# Tuning a nanobody against a banana ankyrin repeat protein

The starting design was a nanobody (VHH) modelled against an ankyrin repeat-containing protein from Musa, whose sequence here may cover just one domain. All structures and binding effects below came from a prediction model, and none was measured in a laboratory.

Target: MELVPELFTPMNRELLEAARSGDTNILGTSIPDVHVTAGGNSMLHIAAKQGHTDFCKRVLDLQPLLLPLKNARGDTPLHIAARAGHHQLVNDLISTATERSAQGDDRVRSLVQMANDVRNTALHEAVQNGHEQVVDALMAKAPGVSAVANNVNGVSPLFMAVECESVPIVRRLLEAGEASCDGPNGQTALHSAVLRNHGQYINYTSM

Starting nanobody: EVQLVESGGGLVQAGGSLRLSCVASGINVRDSFMAWYRQPPGNERDWVATIVEEVILYADSVKGRFTVSRDNAKNTLYLQMNSLEPEDTATYYCWDFRNKIWGQGTLVTVSS

Predicted structure:
């Protein structure tokens, strides 16, 4: 008698090492169980941190349900790839969401909008770490909705970019035309730009 | 106690439609990480679709024909199945990832 498999199984050493190294040889034709570490990281989380694009593609072919899975900190694999700056992998994760969604379904934006435990989206993570190409990838797919989200400190991606003095990222966010200026304690990105005497920022926000 | 109860299965001609329901108790469908699976006769359970927050993903075999939705007021997850084929014949289960709970299943038979 075959029992119904548990979908969350503790990560074993062999799968962990394969995900860390990007070695697809251990991946069979079917992986019915979802394997997670004590921190809730699936193979996709682990490989996304390392940027193992081919491994991630193989895992998503076998287990597409890992795409929106959150670890113990609320991070999806997209958060991790964005934080680490793996822009090709970010594109691949978004493409999988598109391929697995119903035709005409705008649910790929929902993946980009998912927030971790500090309410950072993947866009916050890319901005915080200065990953311009990841910002481009995320803004191409969900420009308005990602740019208006605020984390637990009331900080938008635009405010974060201004505080980091990342002129190229500020420009990218402002050119989308829908970015929130929100920051902590009621301070806005415009207030920060004026205080820092960045005329380039002022011209964008006054338009 | 968490419980999932599927219903809406039955016999349908190829090309027809059915809507399956999964009524949940003990959890809020609004905040859940849930899926539909199916078990064809004599085979293992296959993933059909997953919903978490506003993200909905489908298996290639059902994409474009099946639609997942929620009714939070009725605490119910739905699977709308259109353009049914004999290969869709299976017992359909809903699954809650957080509590690791299956429903009892509802049988769908598609005749040619």
């Amino acid at each position: 008698m075959e029992l119904v498999p548990e979908l969350f199984t503790p990560m074993n050493r062999e799968l962990l090492e394969a995900a860390r190294s990007g070695d697809t040889n251990i991946l069979g034709t079917s992986i019915p169980d979802v394997h997670v570490t004590a921190g809730g990281n699936s193979m996709l989380h682990i490989a996304a941190k390392q940027g193992h694009t081919d491994f991630c593609k193989r895992v998503l072919d076998l287990q597409p349900l890992l795409l929106p899975l959150k670890n113990a900190r609320g991070d999806t694999p997209l958060h991790i790839a964005a934080r680490a700056g793996h822009h090709q992998l970010v594109n691949d994760l978004i493409s999988t969401a598109t391929e697995r969604s119903a035709q005409g379904d705008d649910r790929v934006r929902s993946l980009v909008q998912m927030a971790n435990d500090v309410r950072n989206t993947a866009l916050h993570e890319a901005v915080q770490n200065g990953h311009e190409q990841v910002v481009d990838a995320l803004m191409a797919k969900a420009p308005g909705v990602s740019a208006v989200a605020n984390n637990v400190n009331g900080v938008s991606p635009l405010f974060m970019a201004v505080e980091c003095e990342s002129v190229p990222i500020v420009r990218r966010l402002l050119e989308a035309g829908e970015a929130s200026c929100d920051g902590p304690n009621g301070q806005t990105a415009l207030h920060s730009a004026v205080l820092r005497n960045h005329g380039q920022y002022i011209n964008y926000t006054s338009m | 106690e968490v419980q999932l109860v599927e219903s809406g299965g039955g016999l349908v001609q190829a090309g027809g439609s059915l809507r399956l329901s999964c009524v949940a108790s003990g959890i809020n469908v609004r905040d859940s990480f849930m899926a539909w699976y199916r078990q064809p006769p004599g085979n293992e359970r296959d993933w059909v679709a997953t919903i978490v927050e506003e993200v909905i993903l489908y298996a290639d075999s059902v994409k474009g024909r099946f639609t997942v939705s929620r009714d939070n007021a009725k605490n119910t997850l739905y699977l709308q199945m259109n353009s049914l084929e004999p290969e869709d014949t299976a017992t359909y289960y809903c699954w809650d990832f957080r509590n690791k709970i299956w429903g009892q299943g509802t049988l769908v038979t598609v005749s040619s």

Residues are numbered sequentially along each chain, without an antibody numbering scheme.

The nanobody's CDR2 lay across target L67, P68, L111 and M114, contacting them through V52, V55 and L57. Binder E53 formed a salt bridge with target K70, and binder Y58 paired its backbone with that of target R100. CDR3 met target E6, L7 and F8, while F33 in CDR1 touched target L69. The framework also took part, with W47 against target P64 and L65, and D60 in a salt bridge with target R100.

Each trial was built on and compared with the best design so far, called the reference.

## Trial 1: F97P

Binder F97, in CDR3, rested against target L7, F8 and L65. With proline there, predicted affinity increased, and F97P entered the reference.

The proline made no steady contact. Binder F33 gained target L65 and binder K100 gained target L7, while binder Y37, R45 and W95 lost contacts near the target's N-terminus. These exchanges did not clearly explain the gain, though a smaller, stiffer residue may have let CDR3 settle better.

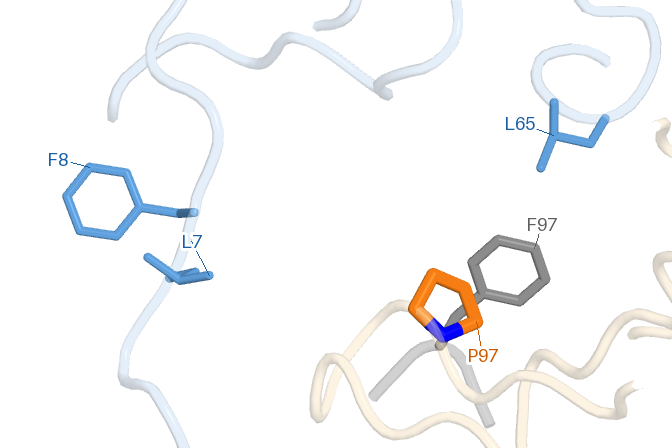
F97P beside target L7, F8 and L65, with the old side chain gray, the new one orange and target residues blue. Each close-up shows one of several predicted models, with close polar atoms joined by dashes; some don't hold up in repeat predictions, and the text doesn't count them.

## Trial 2: V55A

Binder V55, in CDR2, sat among target P68, S110, L111 and M114. Alanine lowered predicted affinity sharply, so valine stayed.

The alanine still touched target S110 and L111 but lost P68 and M114, and the nanobody shifted its pose. A single methyl group was probably too small to bridge this largely hydrophobic patch.

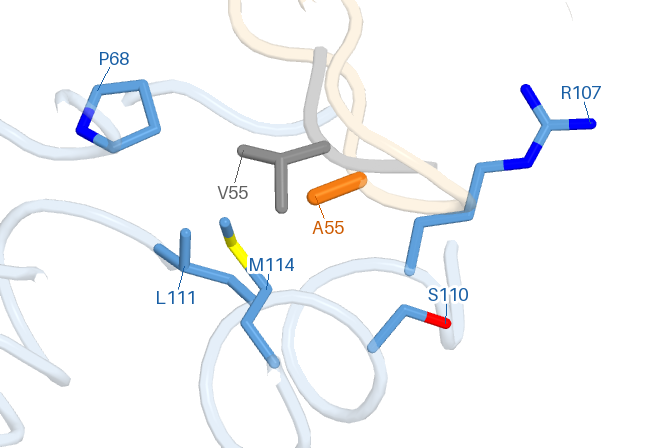
V55A with target P68, R107, S110, L111 and M114.

## Trial 3: V55I

The same valine, in contact with target P68, S110, L111 and M114, was replaced by isoleucine. Predicted affinity was essentially unchanged, and the reference stood.

Isoleucine kept those partners, although binder D60 lost its salt bridge. The site seemed to need a branched hydrophobic side chain at least as large as valine, with no reward for an extra carbon.

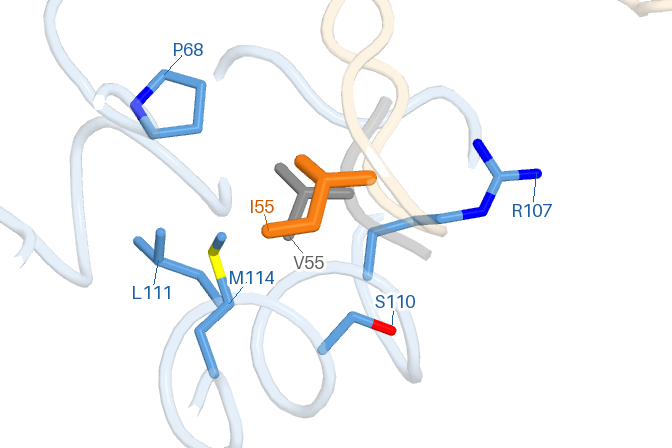
V55I with target P68, R107, S110, L111 and M114.

## Trial 4: V29L

Binder V29, in CDR1, had no steady contact with the target. The model found the leucine variant about as likely to bind, and it was not adopted.

Leucine made no steady contact either, and only a few contacts elsewhere changed. A conservative replacement away from the interface presumably had little to act on.

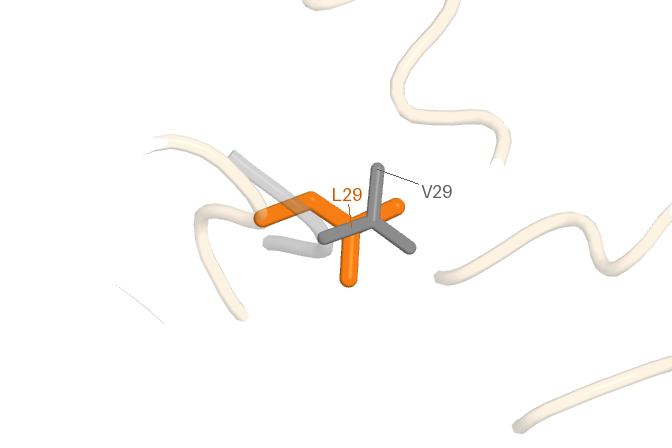
V29L, with no target residue close enough to be drawn.

## Trial 5: F33S+L57F

Binder F33 lay against target L65 and L69, and binder L57 against target L67, P68 and R100. Together, the replacements caused a large drop in predicted affinity and were discarded.

Serine lost target L65 and only grazed L69. Phenylalanine kept the leucine's partners and added target A97. Lost hydrophobic cover at 33 or crowding at 57 could have been responsible, but the trial did not separate them.

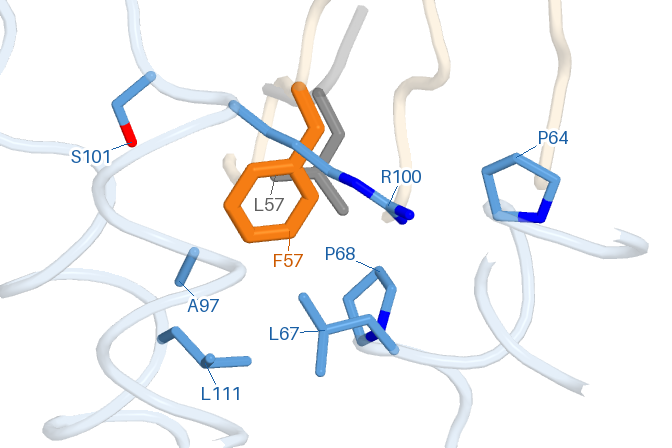
L57F with target P64, L67, P68, A97, R100, S101 and L111.

## Trial 6: Y58W+K100Y

Binder Y58 made a backbone hydrogen bond with target R100 and touched target A102, while binder K100, in CDR3, touched target L7. By the model, this variant was less likely to bind, so neither replacement was kept.

Tryptophan preserved the contacts at 58, and the new tyrosine left target L7 to hydrogen-bond with target D33. Binder D60 lost its salt bridge, but that had also happened without penalty in trial 3. The contacts offered no clear cause.

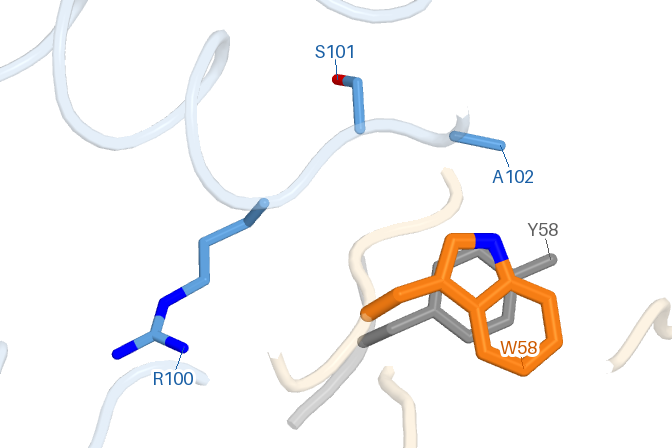
Y58W with target R100, S101 and A102.

## Trial 7: L57D+A59Q

Binder L57 nestled against target L67, P68 and R100, which binder A59 only brushed at R100. Predicted affinity fell steeply with this pair, and the reference was retained.

The model could no longer place the nanobody with confidence, so there were no new contacts to interpret. Burying a charged aspartate against leucine and proline would plausibly be costly, although the larger glutamine may also have interfered.

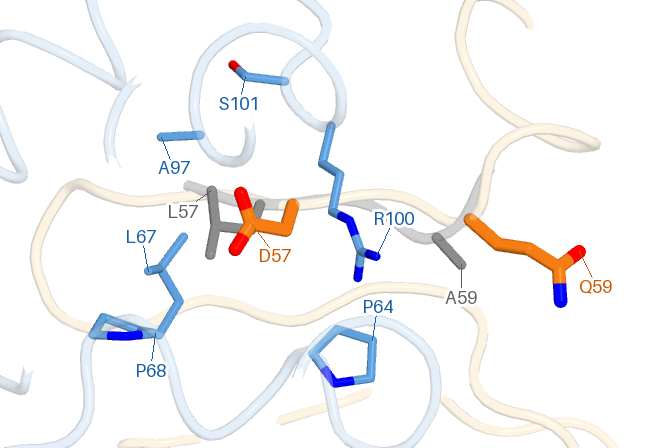
L57D+A59Q with target P64, L67, P68, A97, R100 and S101.

## Trial 8: E54N

In the reference, binder E54 of CDR2 made a hydrogen bond with target R107 involving the backbone. Asparagine left predicted affinity about level and was not carried forward.

It had no steady contact with the target, suggesting that neither the hydrogen bond nor the negative charge had contributed much.

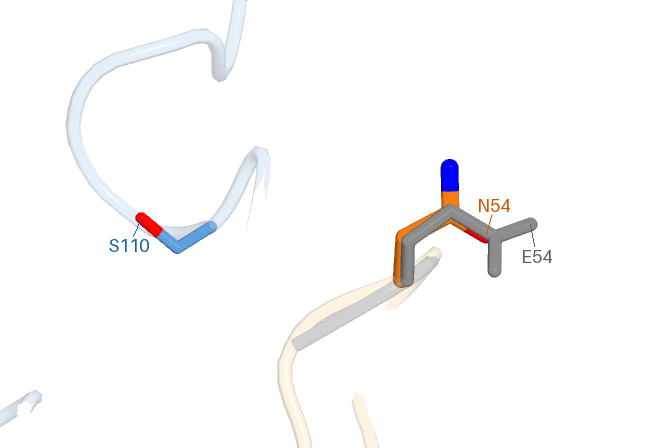
E54N beside target S110.

## Trial 9: V52F+N99S

Binder V52 touched target P68 and M114, whereas binder N99, in CDR3, had no steady partner. The pair raised predicted affinity, and both replacements joined the reference.

Phenylalanine kept the valine's contacts and reached target K70, while serine just skimmed target L7. Binder R98 gained target L7, P97 gained target L65 and W47 gained target R100, although the D60 salt bridge disappeared. Either the broader ring or a resettled CDR3 could have helped, so neither replacement could be credited alone.

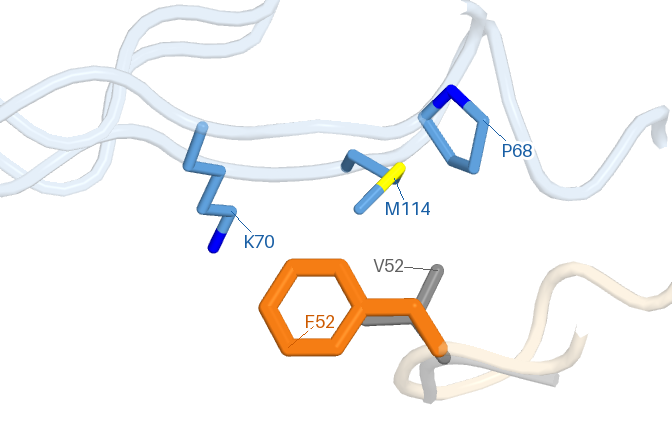
V52F with target P68, K70 and M114.

## Trial 10: F33L

Binder F33 covered target L65 and L69. The model judged the leucine variant more likely to bind, making it the new reference.

Leucine touched the same residues, so the contacts alone did not explain the improvement. A smaller, more flexible side chain may have fitted the target's leucines better while staying hydrophobic, unlike the serine in trial 5.

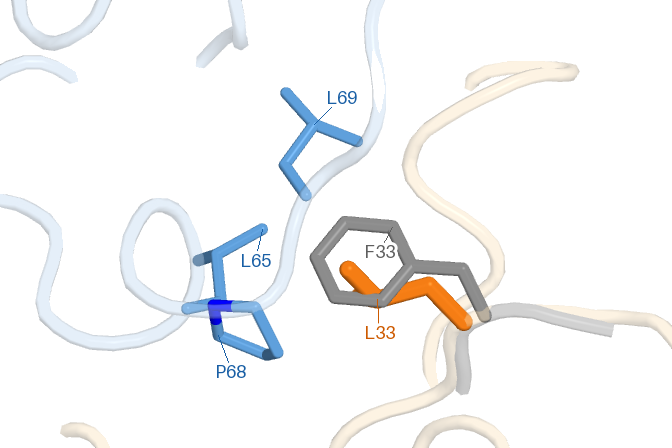
F33L with target L65, P68 and L69.

## Trial 11: K100H

Binder K100 now made only glancing contact with target F8, T9 and D33. Histidine brought no appreciable change in predicted affinity, and lysine remained.

The ring settled against target F8 and T9. Closer contact at this apparently peripheral position seemed to be worth little.

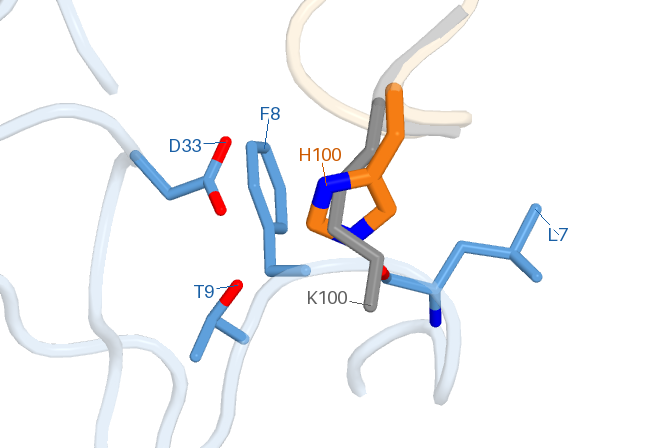
K100H with target L7, F8, T9 and D33.

## Trial 12: T50N

Binder T50, in CDR2, leaned on target L65. With asparagine, the design was about as likely to bind by the model, so the reference did not change.

Asparagine also touched target L65. One small polar side chain could apparently stand in for the other.

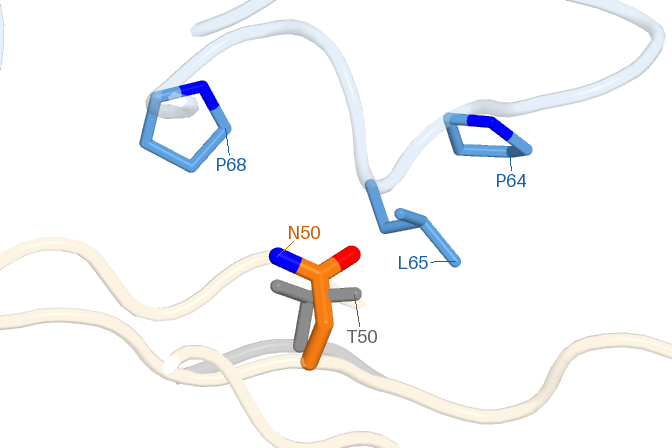
T50N with target P64, L65 and P68.

## Trial 13: R98V

Binder R98, in CDR3, lay along target L7 and F8 and formed a backbone-to-backbone hydrogen bond with F8. Predicted affinity decreased with valine, and arginine was kept.

Valine still touched both residues, but the hydrogen bond was gone. A side chain can influence such a bond without taking part in it, and valine's branching close to the main chain may have moved the loop out of alignment.

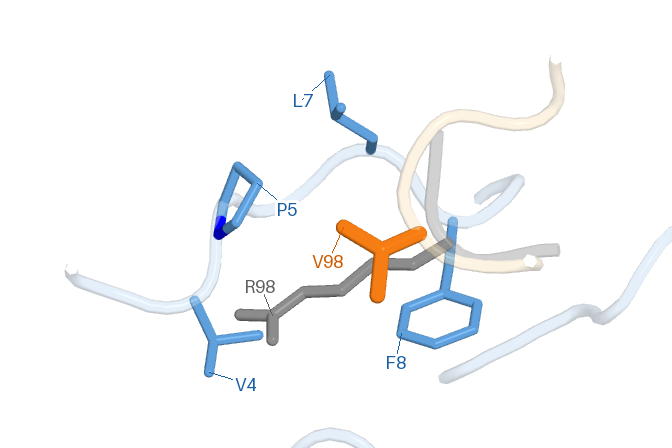
R98V with target V4, P5, L7 and F8.

## Trial 14: F52V

Binder F52 spanned target P68, K70 and M114. Restoring the original valine made little difference to predicted affinity, and phenylalanine stayed in the reference.

Valine touched only target P68, so the ring's wider reach seemed dispensable here. That cast doubt on V52F as the source of the gain in trial 9, without proving that N99S was responsible, since position 33 had changed in between.

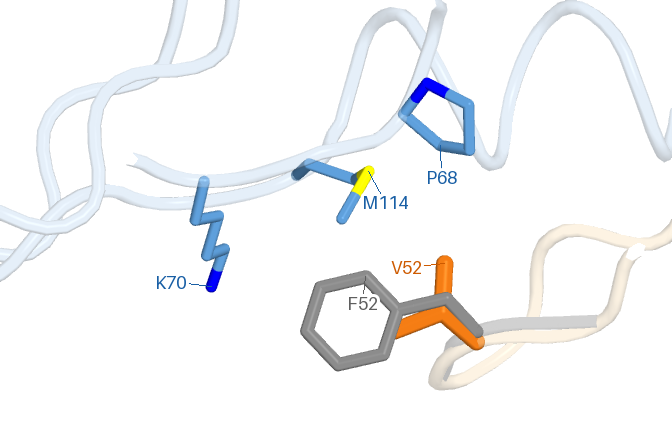
F52V with target P68, K70 and M114.

## Trial 15: L33Y+P97M

Binder L33 contacted target L65 and L69, and binder P97 now contacted target F8 and L65. The model rated the double replacement far less likely to bind, and it was dropped.

Tyrosine hydrogen-bonded to the backbone of target L65 and touched P68 and L69. Methionine kept target F8 but exchanged L65 for L69, and several framework contacts rearranged. Two larger side chains may have crowded the same patch, though their separate effects were unknown.

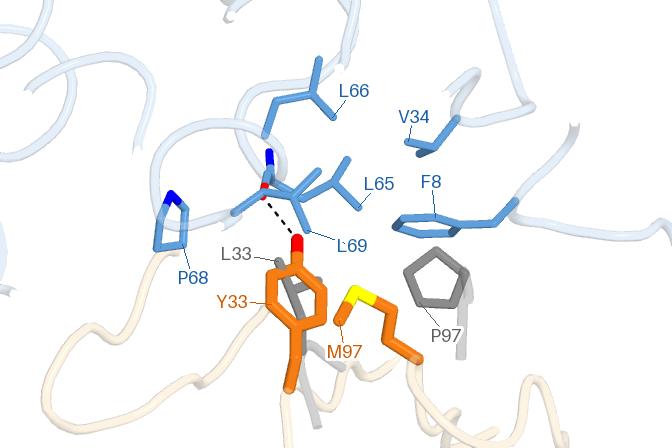
L33Y+P97M with target F8, V34, L65, L66, P68 and L69.

## Trial 16: E54M

Binder E54 now had a hydrogen bond with target S110 involving the backbone. Predicted affinity held roughly steady with methionine, which was not retained.

Methionine made only slight contact with target S110. As with asparagine, losing the hydrogen bond seemed to cost little, suggesting a tolerant position.

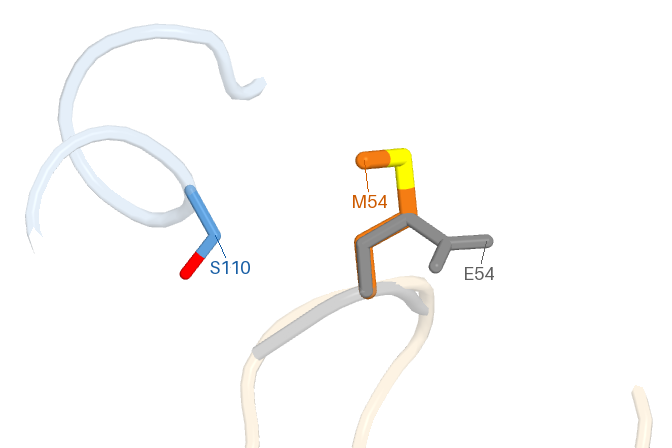
E54M beside target S110.

## Trial 17: F52V+P97Y

Binder F52 touched target P68, K70 and M114, and binder P97 touched target F8 and L65. This combination lowered predicted affinity, leaving the reference in place.

Valine again touched only target P68, and tyrosine met target L69 in place of the proline's partners. Binder L33 lost target L65, and binder R98 lost its backbone bond with target F8. Because F52V alone had been neutral on this reference, P97Y was the likely cause, perhaps by pushing CDR3 out of position.

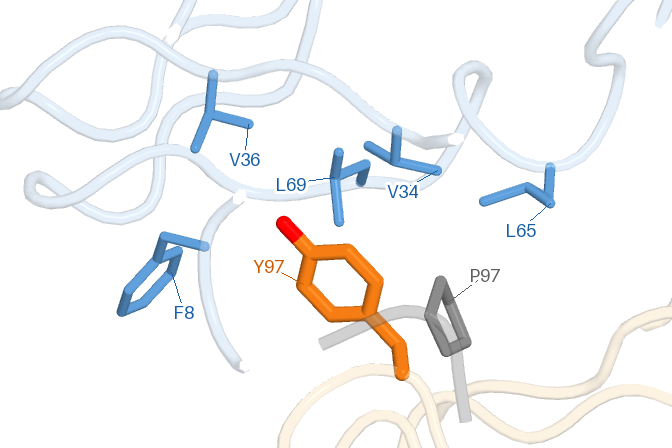
P97Y with target F8, V34, V36, L65 and L69.

## The final design

The best design came from trial 10 and carried F33L+V52F+F97P+N99S. Its predicted affinity was far higher than that of the starting nanobody, and its interface was modelled with confidence.

Final nanobody: EVQLVESGGGLVQAGGSLRLSCVASGINVRDSLMAWYRQPPGNERDWVATIFEEVILYADSVKGRFTVSRDNAKNTLYLQMNSLEPEDTATYYCWDPRSKIWGQGTLVTVSS

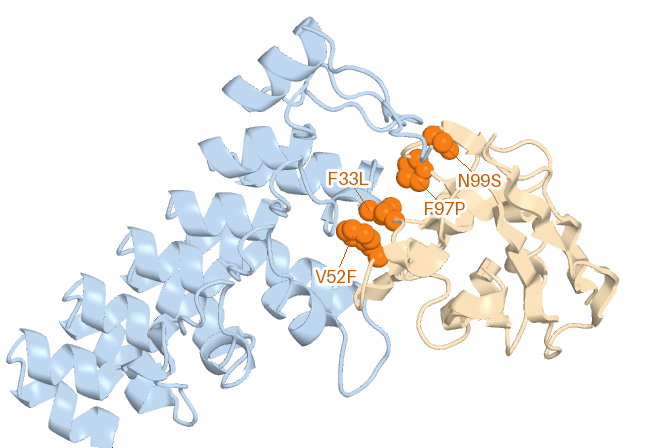
The whole final complex, with the target pale blue, the binder pale orange and side chains that differ from the start as orange spheres.

## What this target wants from a binder

The predictions favored compact, nonpolar side chains around target L65, L69 and F8: leucine at binder 33 and proline at 97, each preferred to phenylalanine. Larger residues at 97 consistently accompanied poorer predictions. Arginine was favored over valine at binder 98, probably because it allowed backbone pairing with target F8.

In CDR2, the model favored valine or isoleucine at 55 to cover target P68, L111 and M114. Leucine remained the safest choice at 57, against target L67 and R100, although its alternatives were tried only in pairs. The salt bridge from binder E53 to target K70 and the backbone bond from binder Y58 to target R100 were also present in the final design, but their worth was not tested directly. Binder positions 29, 50, 52, 54 and 100 tolerated the single replacements tried.

The predictions argued against shrinking binder 55 or putting bulk at 97 and, less certainly, against polar residues at 33 or an aspartate at 57. They favored a good fit on the target's hydrophobic patches over simply adding contacts or hydrogen bonds.